Target, a DUF1659 domain-containing protein from Bacillaceae: MAVMSNPYDTRLILVFYVGDDEDGNPIERSKTFSRVKPTATDEDLYQVAQALASLQTHLLVETERADRATLINIE

Starting antibody Fv: VH: QVQLQESGPGLVAPSQSLSITCTVSGFSLTKHGVNWVRQPPGKGLEWLGMIYKTGTLFYNSALKSRLSISKDNSKSQVFLKMNSLHTDDTARYYCARMGLGAFAYWGQGTTVTVSS VL: DIVLTQSPASLSASVGETVTITCRASGNVYNNLAWYQQKQGKSPQLLVYYASNLADGVPSRFSGSGSGTQYSLKINSLQPDDFGSYYCQHYLSFPLTFGGGTKLEIK

Here is the predicted structure of the unmutated complex.
């Protein structure tokens, strides 16, 4: 059996701290950028996230990469 | 009844490492980040860094090469380590938690003196 | 990094006077600015967040104002308990930074 991963969906997700709820816990807001090339490096994605964060006024508290791939038997 | 309390070594020799523990109560480290701030004697406040609830780290740019922040969620403890100490690192060290975007909650601070 | 410049560095005033402390940011902080009071030997305490919102329990004689790169803390009718140091701090982006502080003393 020879199984290969076929990446097909990469997303860049920025999580911002936007305030506190009634219980004093942080409220977060996510912005997702779809159709990211699966070959994009983590370093490039982080730099893009920093640039996008500079266009708005809330603290960027997470920069996330989400990758999905199909697993296929090529034999 | 959010509380933060720092404990540290008091006196440390130059070139050695500093370790300070922030013990928190009234909130969970899985829900809130913790910041570190220091104040040299007679001087202003300097932000050192933050560990967010997820473990994500942010550091003061000038000190990043010497700083390490970590935590143990189950013990309600956050740790500050600073390597290669200089006498200029003599300060009162605080941990603080955000509320409404600002530092709404502060520990009492612990004084660290770097001296031979 | 955003640099915050406070002025004056020190200030002498009498009880009952009104004083204003300023904080200038090297870039727009979009009201993501806090003010703290620190009495000698004590931890800082939050006075103002988001440029103009008073923290719980802060007397109404304190007020924050400003926008863009220019922010002020005003203290009306000074009380003996108001003497100490005051710091501005921004939280627009990392790294977070403080102003250099203003020491308010009894004349």

The site spans the target's strand residues from Tyr17 to Glu28, a loop from Gln56 to Leu60, and the strand that follows with Val61 and Glu62. At the start, the heavy chain faces the strands and the light chain faces the loop. H: and L: mark heavy and light chain residues, numbered sequentially along each chain, and unprefixed residues belong to the target.

All structures and binding effects here are computed predictions, not laboratory measurements. Each mutant is compared with the parent, the best design so far, and its changes are dropped unless it replaces that parent.

L:N32L + L:L96Y is predicted to weaken binding. L:Asn32 in CDR-L1 hydrogen-bonds to the backbone of Thr57, which leucine's side chain cannot do. Position L:96 only grazes Leu59 with either residue. H:Gly101 also loses its backbone bond to Tyr17, so lost polar anchoring is a plausible cause.

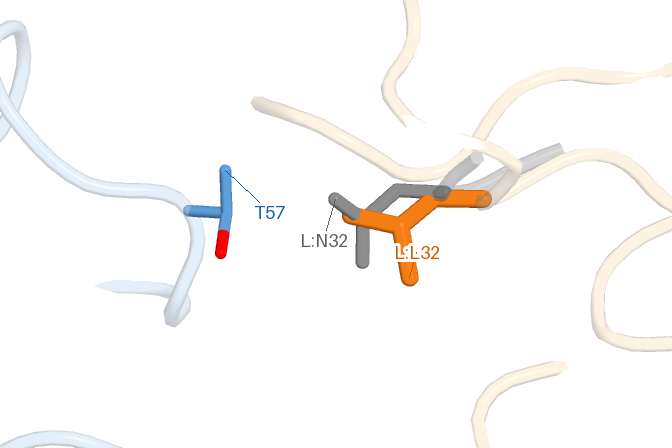
L:N32L beside Thr57, with the old side chain in gray, the new one in orange and the target in blue. In every panel, a dashed line is a polar contact in that particular model; some don't hold up in repeat predictions, and the text doesn't count them.

H:F58W + H:G99R scores level with the parent. Tryptophan keeps the CDR-H2 phenylalanine's contact with Val61 and adds a hydrogen bond to that residue's backbone. H:Arg99, like the glycine before it, hardly engages Tyr17 or Asp20. The larger side chains appear tolerated, without a net gain.

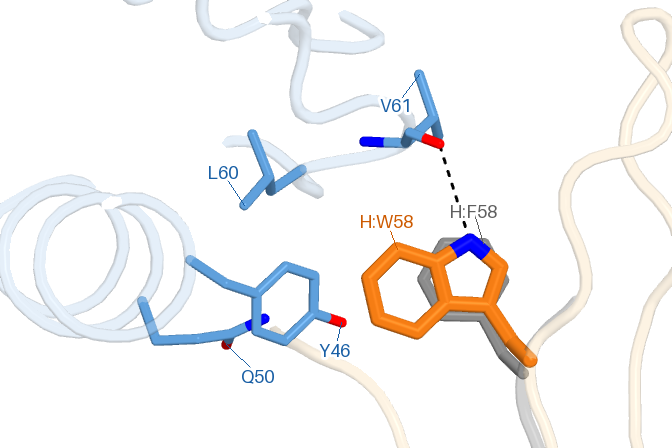
H:F58W with Tyr46, Gln50, Leu60 and Val61.

H:Y52F + H:F58M is expected to reduce affinity sharply. In the parent, H:Tyr52 hydrogen-bonds to Glu28 and lies against Glu28, Val61 and Glu62, while H:Phe58 covers Val61. The mutant cannot be placed reliably, so its contacts are unknown. Removing a hydroxyl and a ring together may undermine the CDR-H2 grip.

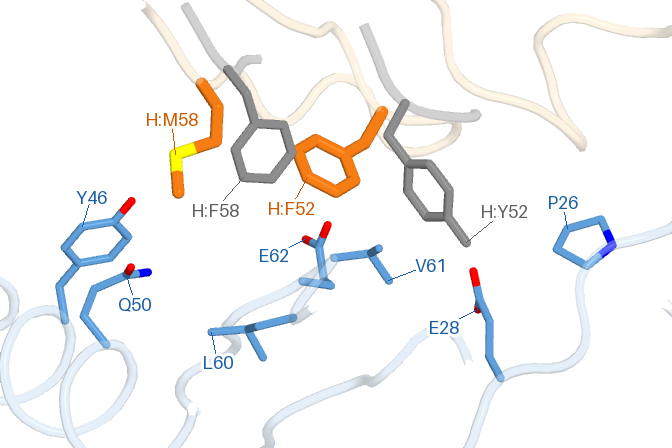
H:Y52F + H:F58M with Glu28, Val61 and Glu62.

H:H32R + H:T54M leaves predicted binding about unchanged. In CDR-H1, histidine's hydrogen bond to Asn25 gives way to an arginine that forms a salt bridge with Asp20, bonds to the Gly24 backbone and rests on Pro26. H:Met54 still contacts Glu62 but bonds to it through its backbone, having no threonine hydroxyl. Gains and losses may cancel.

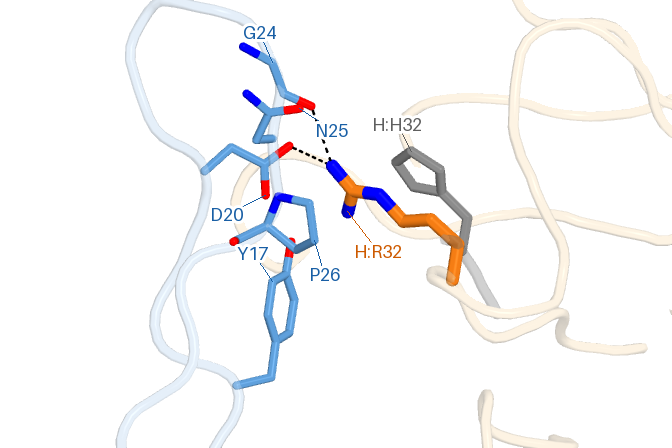
H:H32R with Asp20, Gly24, Asn25 and Pro26.

H:T54P + L:L96W scores far below the parent. No dependable complex emerges. Proline has neither a hydroxyl nor a backbone NH to offer Glu62, which could explain the result. Tryptophan might also crowd position L:96, where leucine only skims Leu59.

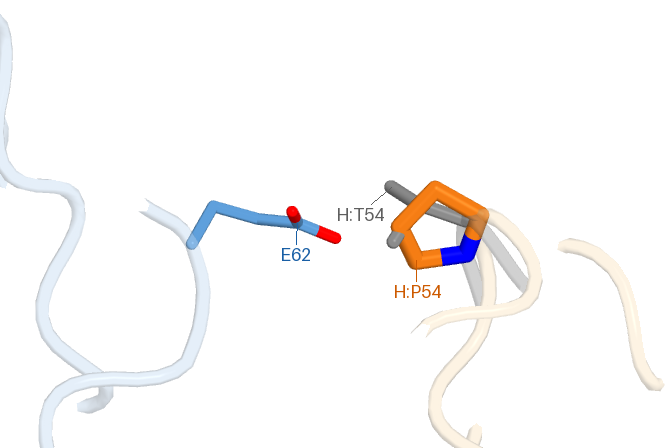
H:T54P beside Glu62.

H:H32N + L:Y91F is predicted to strengthen binding and becomes the parent. Where histidine bonded to Asn25, H:Asn32 bonds to the Gly24 backbone and sits against Pro26. Nearby, H:Arg97 gains its own bond to Gly24 and H:Tyr52 reaches Pro26. Position L:91 remains at the edge of Leu59. The compact amide seems to suit this stretch, although the two changes are not tested separately.

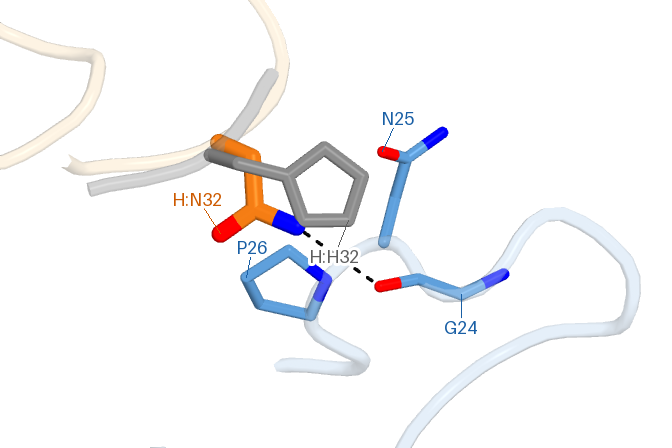
H:H32N with Gly24, Asn25 and Pro26.

With H:N32F + L:F94R, predicted binding weakens greatly. H:Phe32 lies along Gly24, Asn25 and Pro26 but cannot hydrogen-bond, and the H:Arg97 bond to Gly24 disappears too. In CDR-L3, L:Arg94 gives up phenylalanine's contact with Leu59 for a bond to the Leu60 backbone. The pair puts a nonpolar group at a polar spot and a charge at a greasy one, and either could be costly.

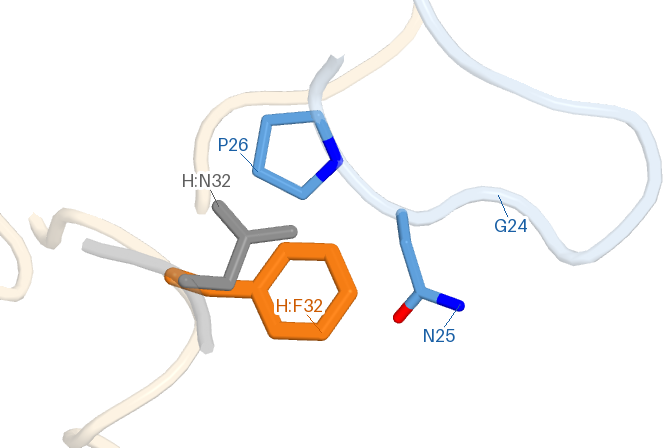
H:N32F with Gly24, Asn25 and Pro26.

H:L100I + L:F94V scores below the parent. Isoleucine in CDR-H3 preserves leucine's backbone bond to Asp20, while L:Val94 scarcely reaches Leu59, which the phenylalanine covered. The contacts point to lost hydrophobic packing, though branching at H:100 may contribute.

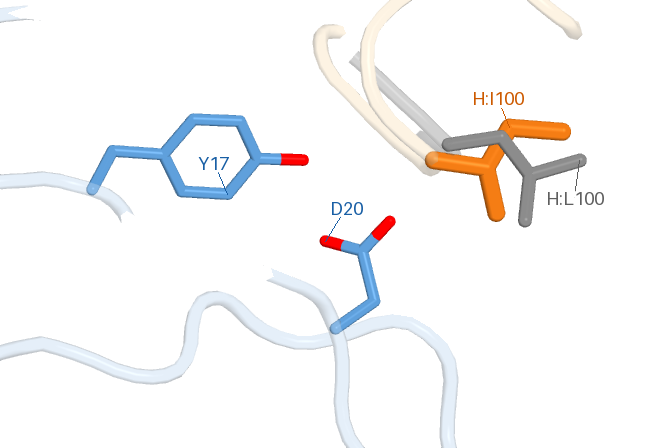
H:L100I with Tyr17 and Asp20.

A large drop in affinity is expected for H:T56I + L:F91L. Isoleucine still touches Glu62 but loses threonine's hydrogen bond, probably leaving the carboxylate less well satisfied. L:Leu91 is as marginal to Leu59 as the phenylalanine was. The heavy chain's contacts also shift, with H:Asn32 and H:Tyr52 leaving Pro26 and H:Lys53 meeting it.

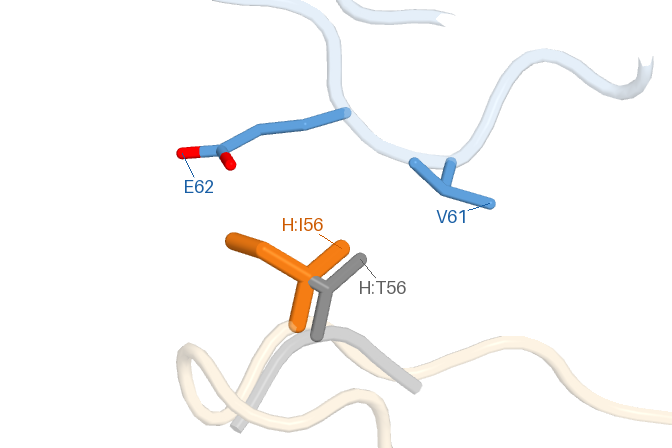
H:T56I with Val61 and Glu62.

H:Y52W + L:L92Y makes no clear difference to predicted binding. H:Trp52 retains the hydrogen bond to Glu28 and the contacts with Pro26, Val61 and Glu62, and it extends to Tyr17. L:Tyr92 stays against Thr57, as leucine did, and adds bonds to the Ser54 and Gln56 backbones. The contacts do not explain why these additions bring no benefit.

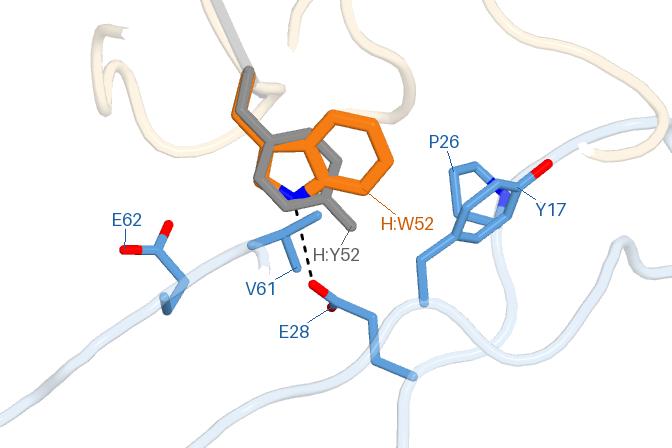
H:Y52W with Tyr17, Pro26, Glu28, Val61 and Glu62.

H:K53L + L:L92F is expected to enhance affinity, and both changes pass into the new parent. H:Lys53 gives up its salt bridge with Glu28, and the leucine settles on Pro26 as H:Tyr52 leaves it. L:Phe92 offers Thr57 a broader face than leucine did, and H:Lys31 comes against Asn25. An exposed salt bridge may be worth less than nonpolar packing here, but the credit belongs to the pair.

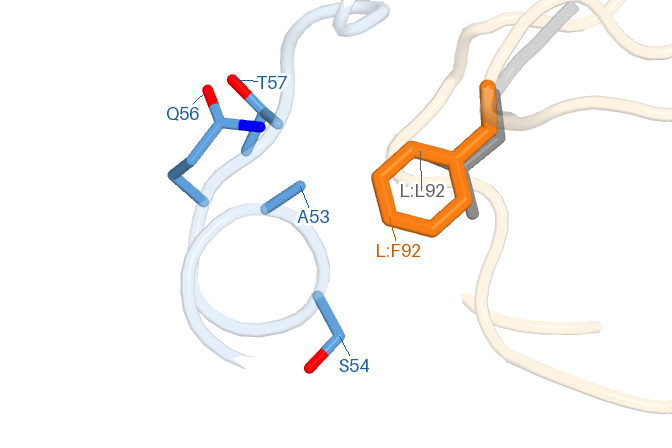
L:L92F with Ala53, Ser54, Gln56 and Thr57.

H:M98T + L:F92Q is predicted to weaken binding. H:Met98 in CDR-H3 spans Tyr17 and Pro26 in the parent, whereas the shorter threonine only brushes Tyr17 and Gly24. L:Gln92 hovers along the loop from Gln56 to Leu59 without phenylalanine's firm contact with Thr57. H:Leu100 also loses a backbone bond to Tyr17. Both positions probably benefit from nonpolar bulk.

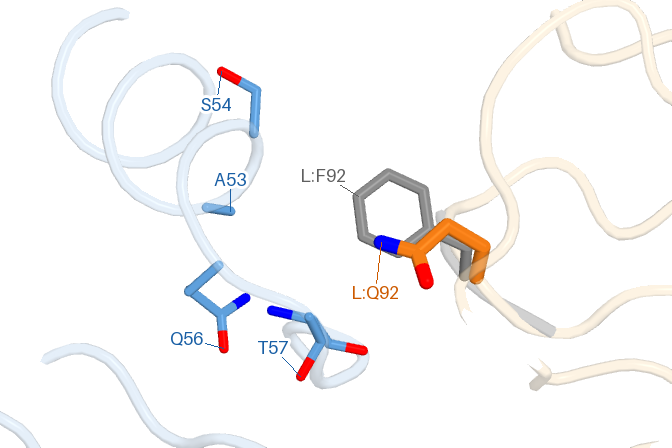
L:F92Q with Ala53, Ser54, Gln56 and Thr57.

H:Y52K + L:F94E falls far below the parent in score. Its placement on the target is uncertain. Lysine might seem a good partner for Glu28 and Glu62, but it removes the ring that lies across them and Val61. Glutamate meanwhile puts a charge where L:Phe94 covered Leu59.

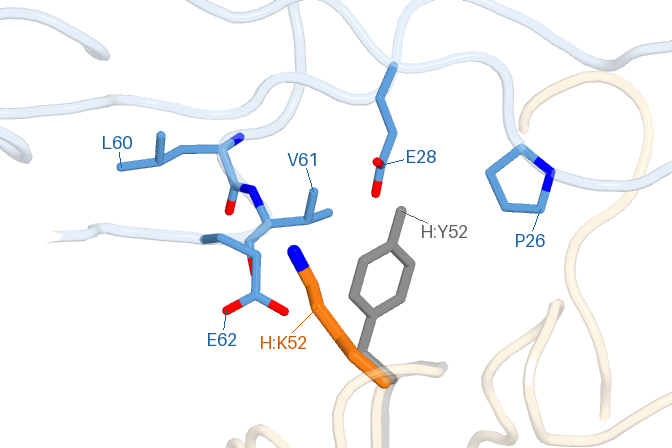
H:Y52K laid onto the parent's pose, with Glu28, Val61 and Glu62.

For H:R97K + L:F91R, affinity is expected to fall. Lysine keeps arginine's bond to the Gly24 backbone, but H:Asn32 loses its own, and both H:Asn32 and H:Leu53 come off Pro26. In this parent L:Phe91 touches both Tyr17 and Leu59, while L:Arg91 holds only Tyr17. Each change could be loosening a different part of the site.

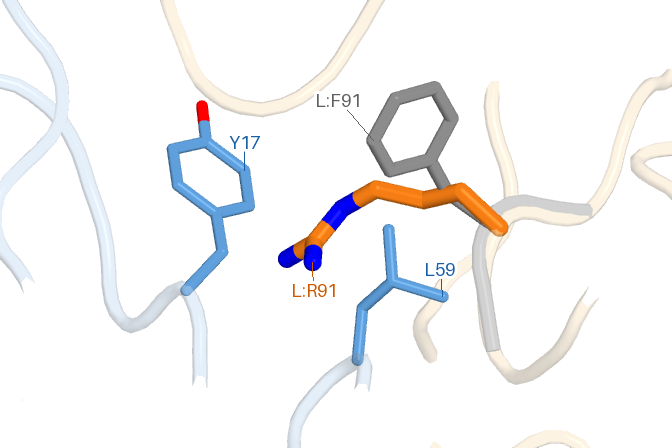
L:F91R with Tyr17 and Leu59.

H:T54H + L:Y50F scores below the parent. H:His54 makes only slight contact with Glu62, losing threonine's hydrogen bond and close fit. In CDR-L2, L:Tyr50 only skirts Tyr17 and Gly19, and phenylalanine has no lasting contact. Since the earlier methionine at H:54 kept a bond to Glu62 and was tolerated, that bond may matter more than the residue supplying it.

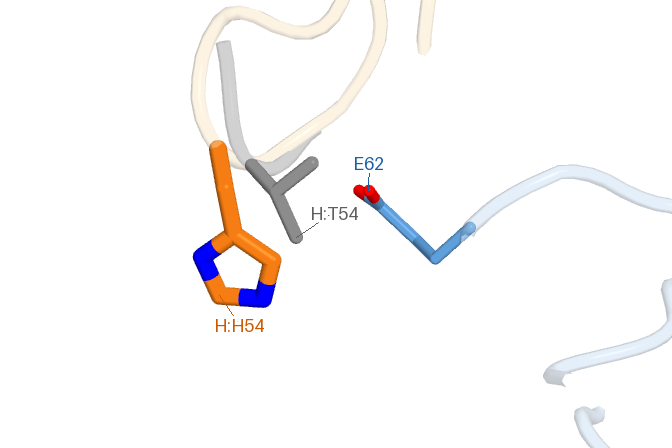
H:T54H beside Glu62.

H:F58I + L:F92P is predicted to weaken binding severely. The complex is too uncertain to read contacts from. The changes remove the rings that cover Val61 and Thr57, and proline may also distort CDR-L3.

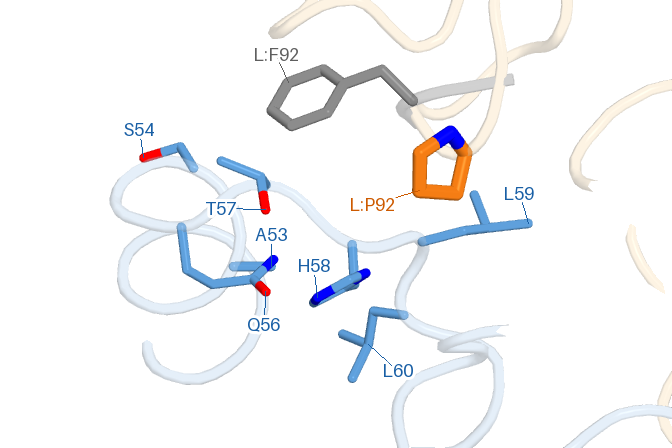
L:F92P laid onto the parent's pose, with the target segment around Thr57.

H:L100V + L:F92L is expected to reduce affinity. H:Val100 keeps the backbone bond to Asp20 but loses the one to Tyr17, perhaps because branching near the main chain shifts the loop. L:Leu92, the starting residue, still touches Thr57. The result is consistent with a preference for a ring at L:92 but does not isolate it.

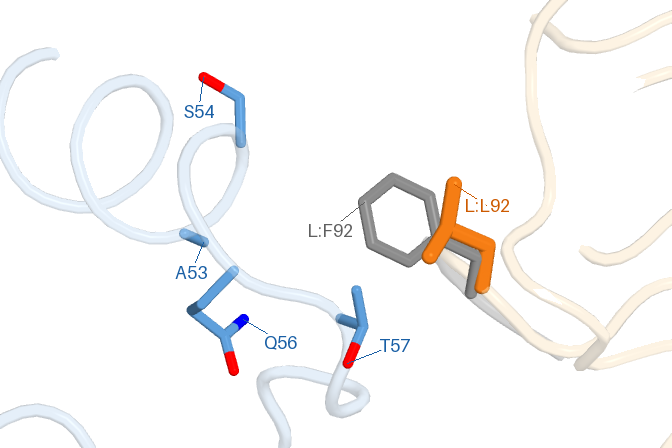
L:F92L with Ala53, Ser54, Gln56 and Thr57.

The best design overall carries H:H32N + H:K53L + L:Y91F + L:L92F. It scores above the start, and its interface is predicted with confidence.

Final sequence: VH: QVQLQESGPGLVAPSQSLSITCTVSGFSLTKNGVNWVRQPPGKGLEWLGMIYLTGTLFYNSALKSRLSISKDNSKSQVFLKMNSLHTDDTARYYCARMGLGAFAYWGQGTTVTVSS VL: DIVLTQSPASLSASVGETVTITCRASGNVYNNLAWYQQKQGKSPQLLVYYASNLADGVPSRFSGSGSGTQYSLKINSLQPDDFGSYYCQHFFSFPLTFGGGTKLEIK

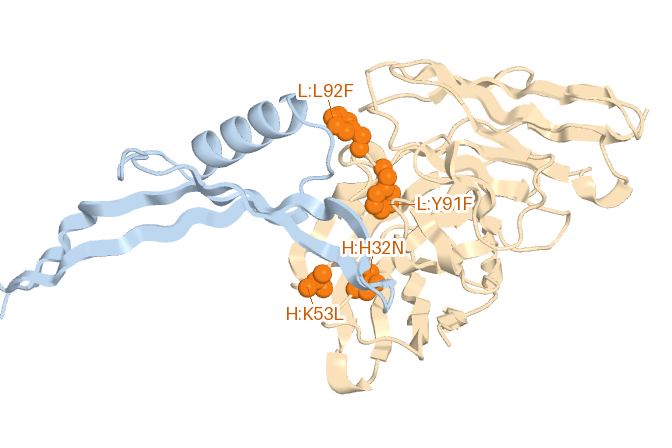
The final complex, with the target in pale blue, the binder in pale orange and the side chains that differ from the start as orange spheres.

The predictions favor polar anchors surrounded by nonpolar packing, though paired changes make each single-position preference an inference. Around Gly24, Asn25 and Pro26, they favor a compact hydrogen-bonding H:Asn32 supported by H:Arg97, with H:Leu53 and H:Met98 against Pro26. H:Leu100 and H:Gly101 supply backbone bonds to Tyr17, and H:Leu100 also to Asp20. Near Glu28, Val61 and Glu62, the preference is for a ring that can donate a hydrogen bond at H:52, an aromatic at H:58, and donors at H:54 and H:56. On the light chain, L:Asn32 bonds to the Thr57 backbone, while phenylalanines at L:91, L:92 and L:94 cover Tyr17, Thr57 and Leu59.

The changes to avoid, as modelled, are smaller or charged replacements for those rings, loss of the bonds to Gly24, Thr57 or Glu62, proline at H:54 or L:92, β-branching at H:100, and bulky rings at L:96. Extra hydrogen bonds or salt bridges do not by themselves raise predicted affinity.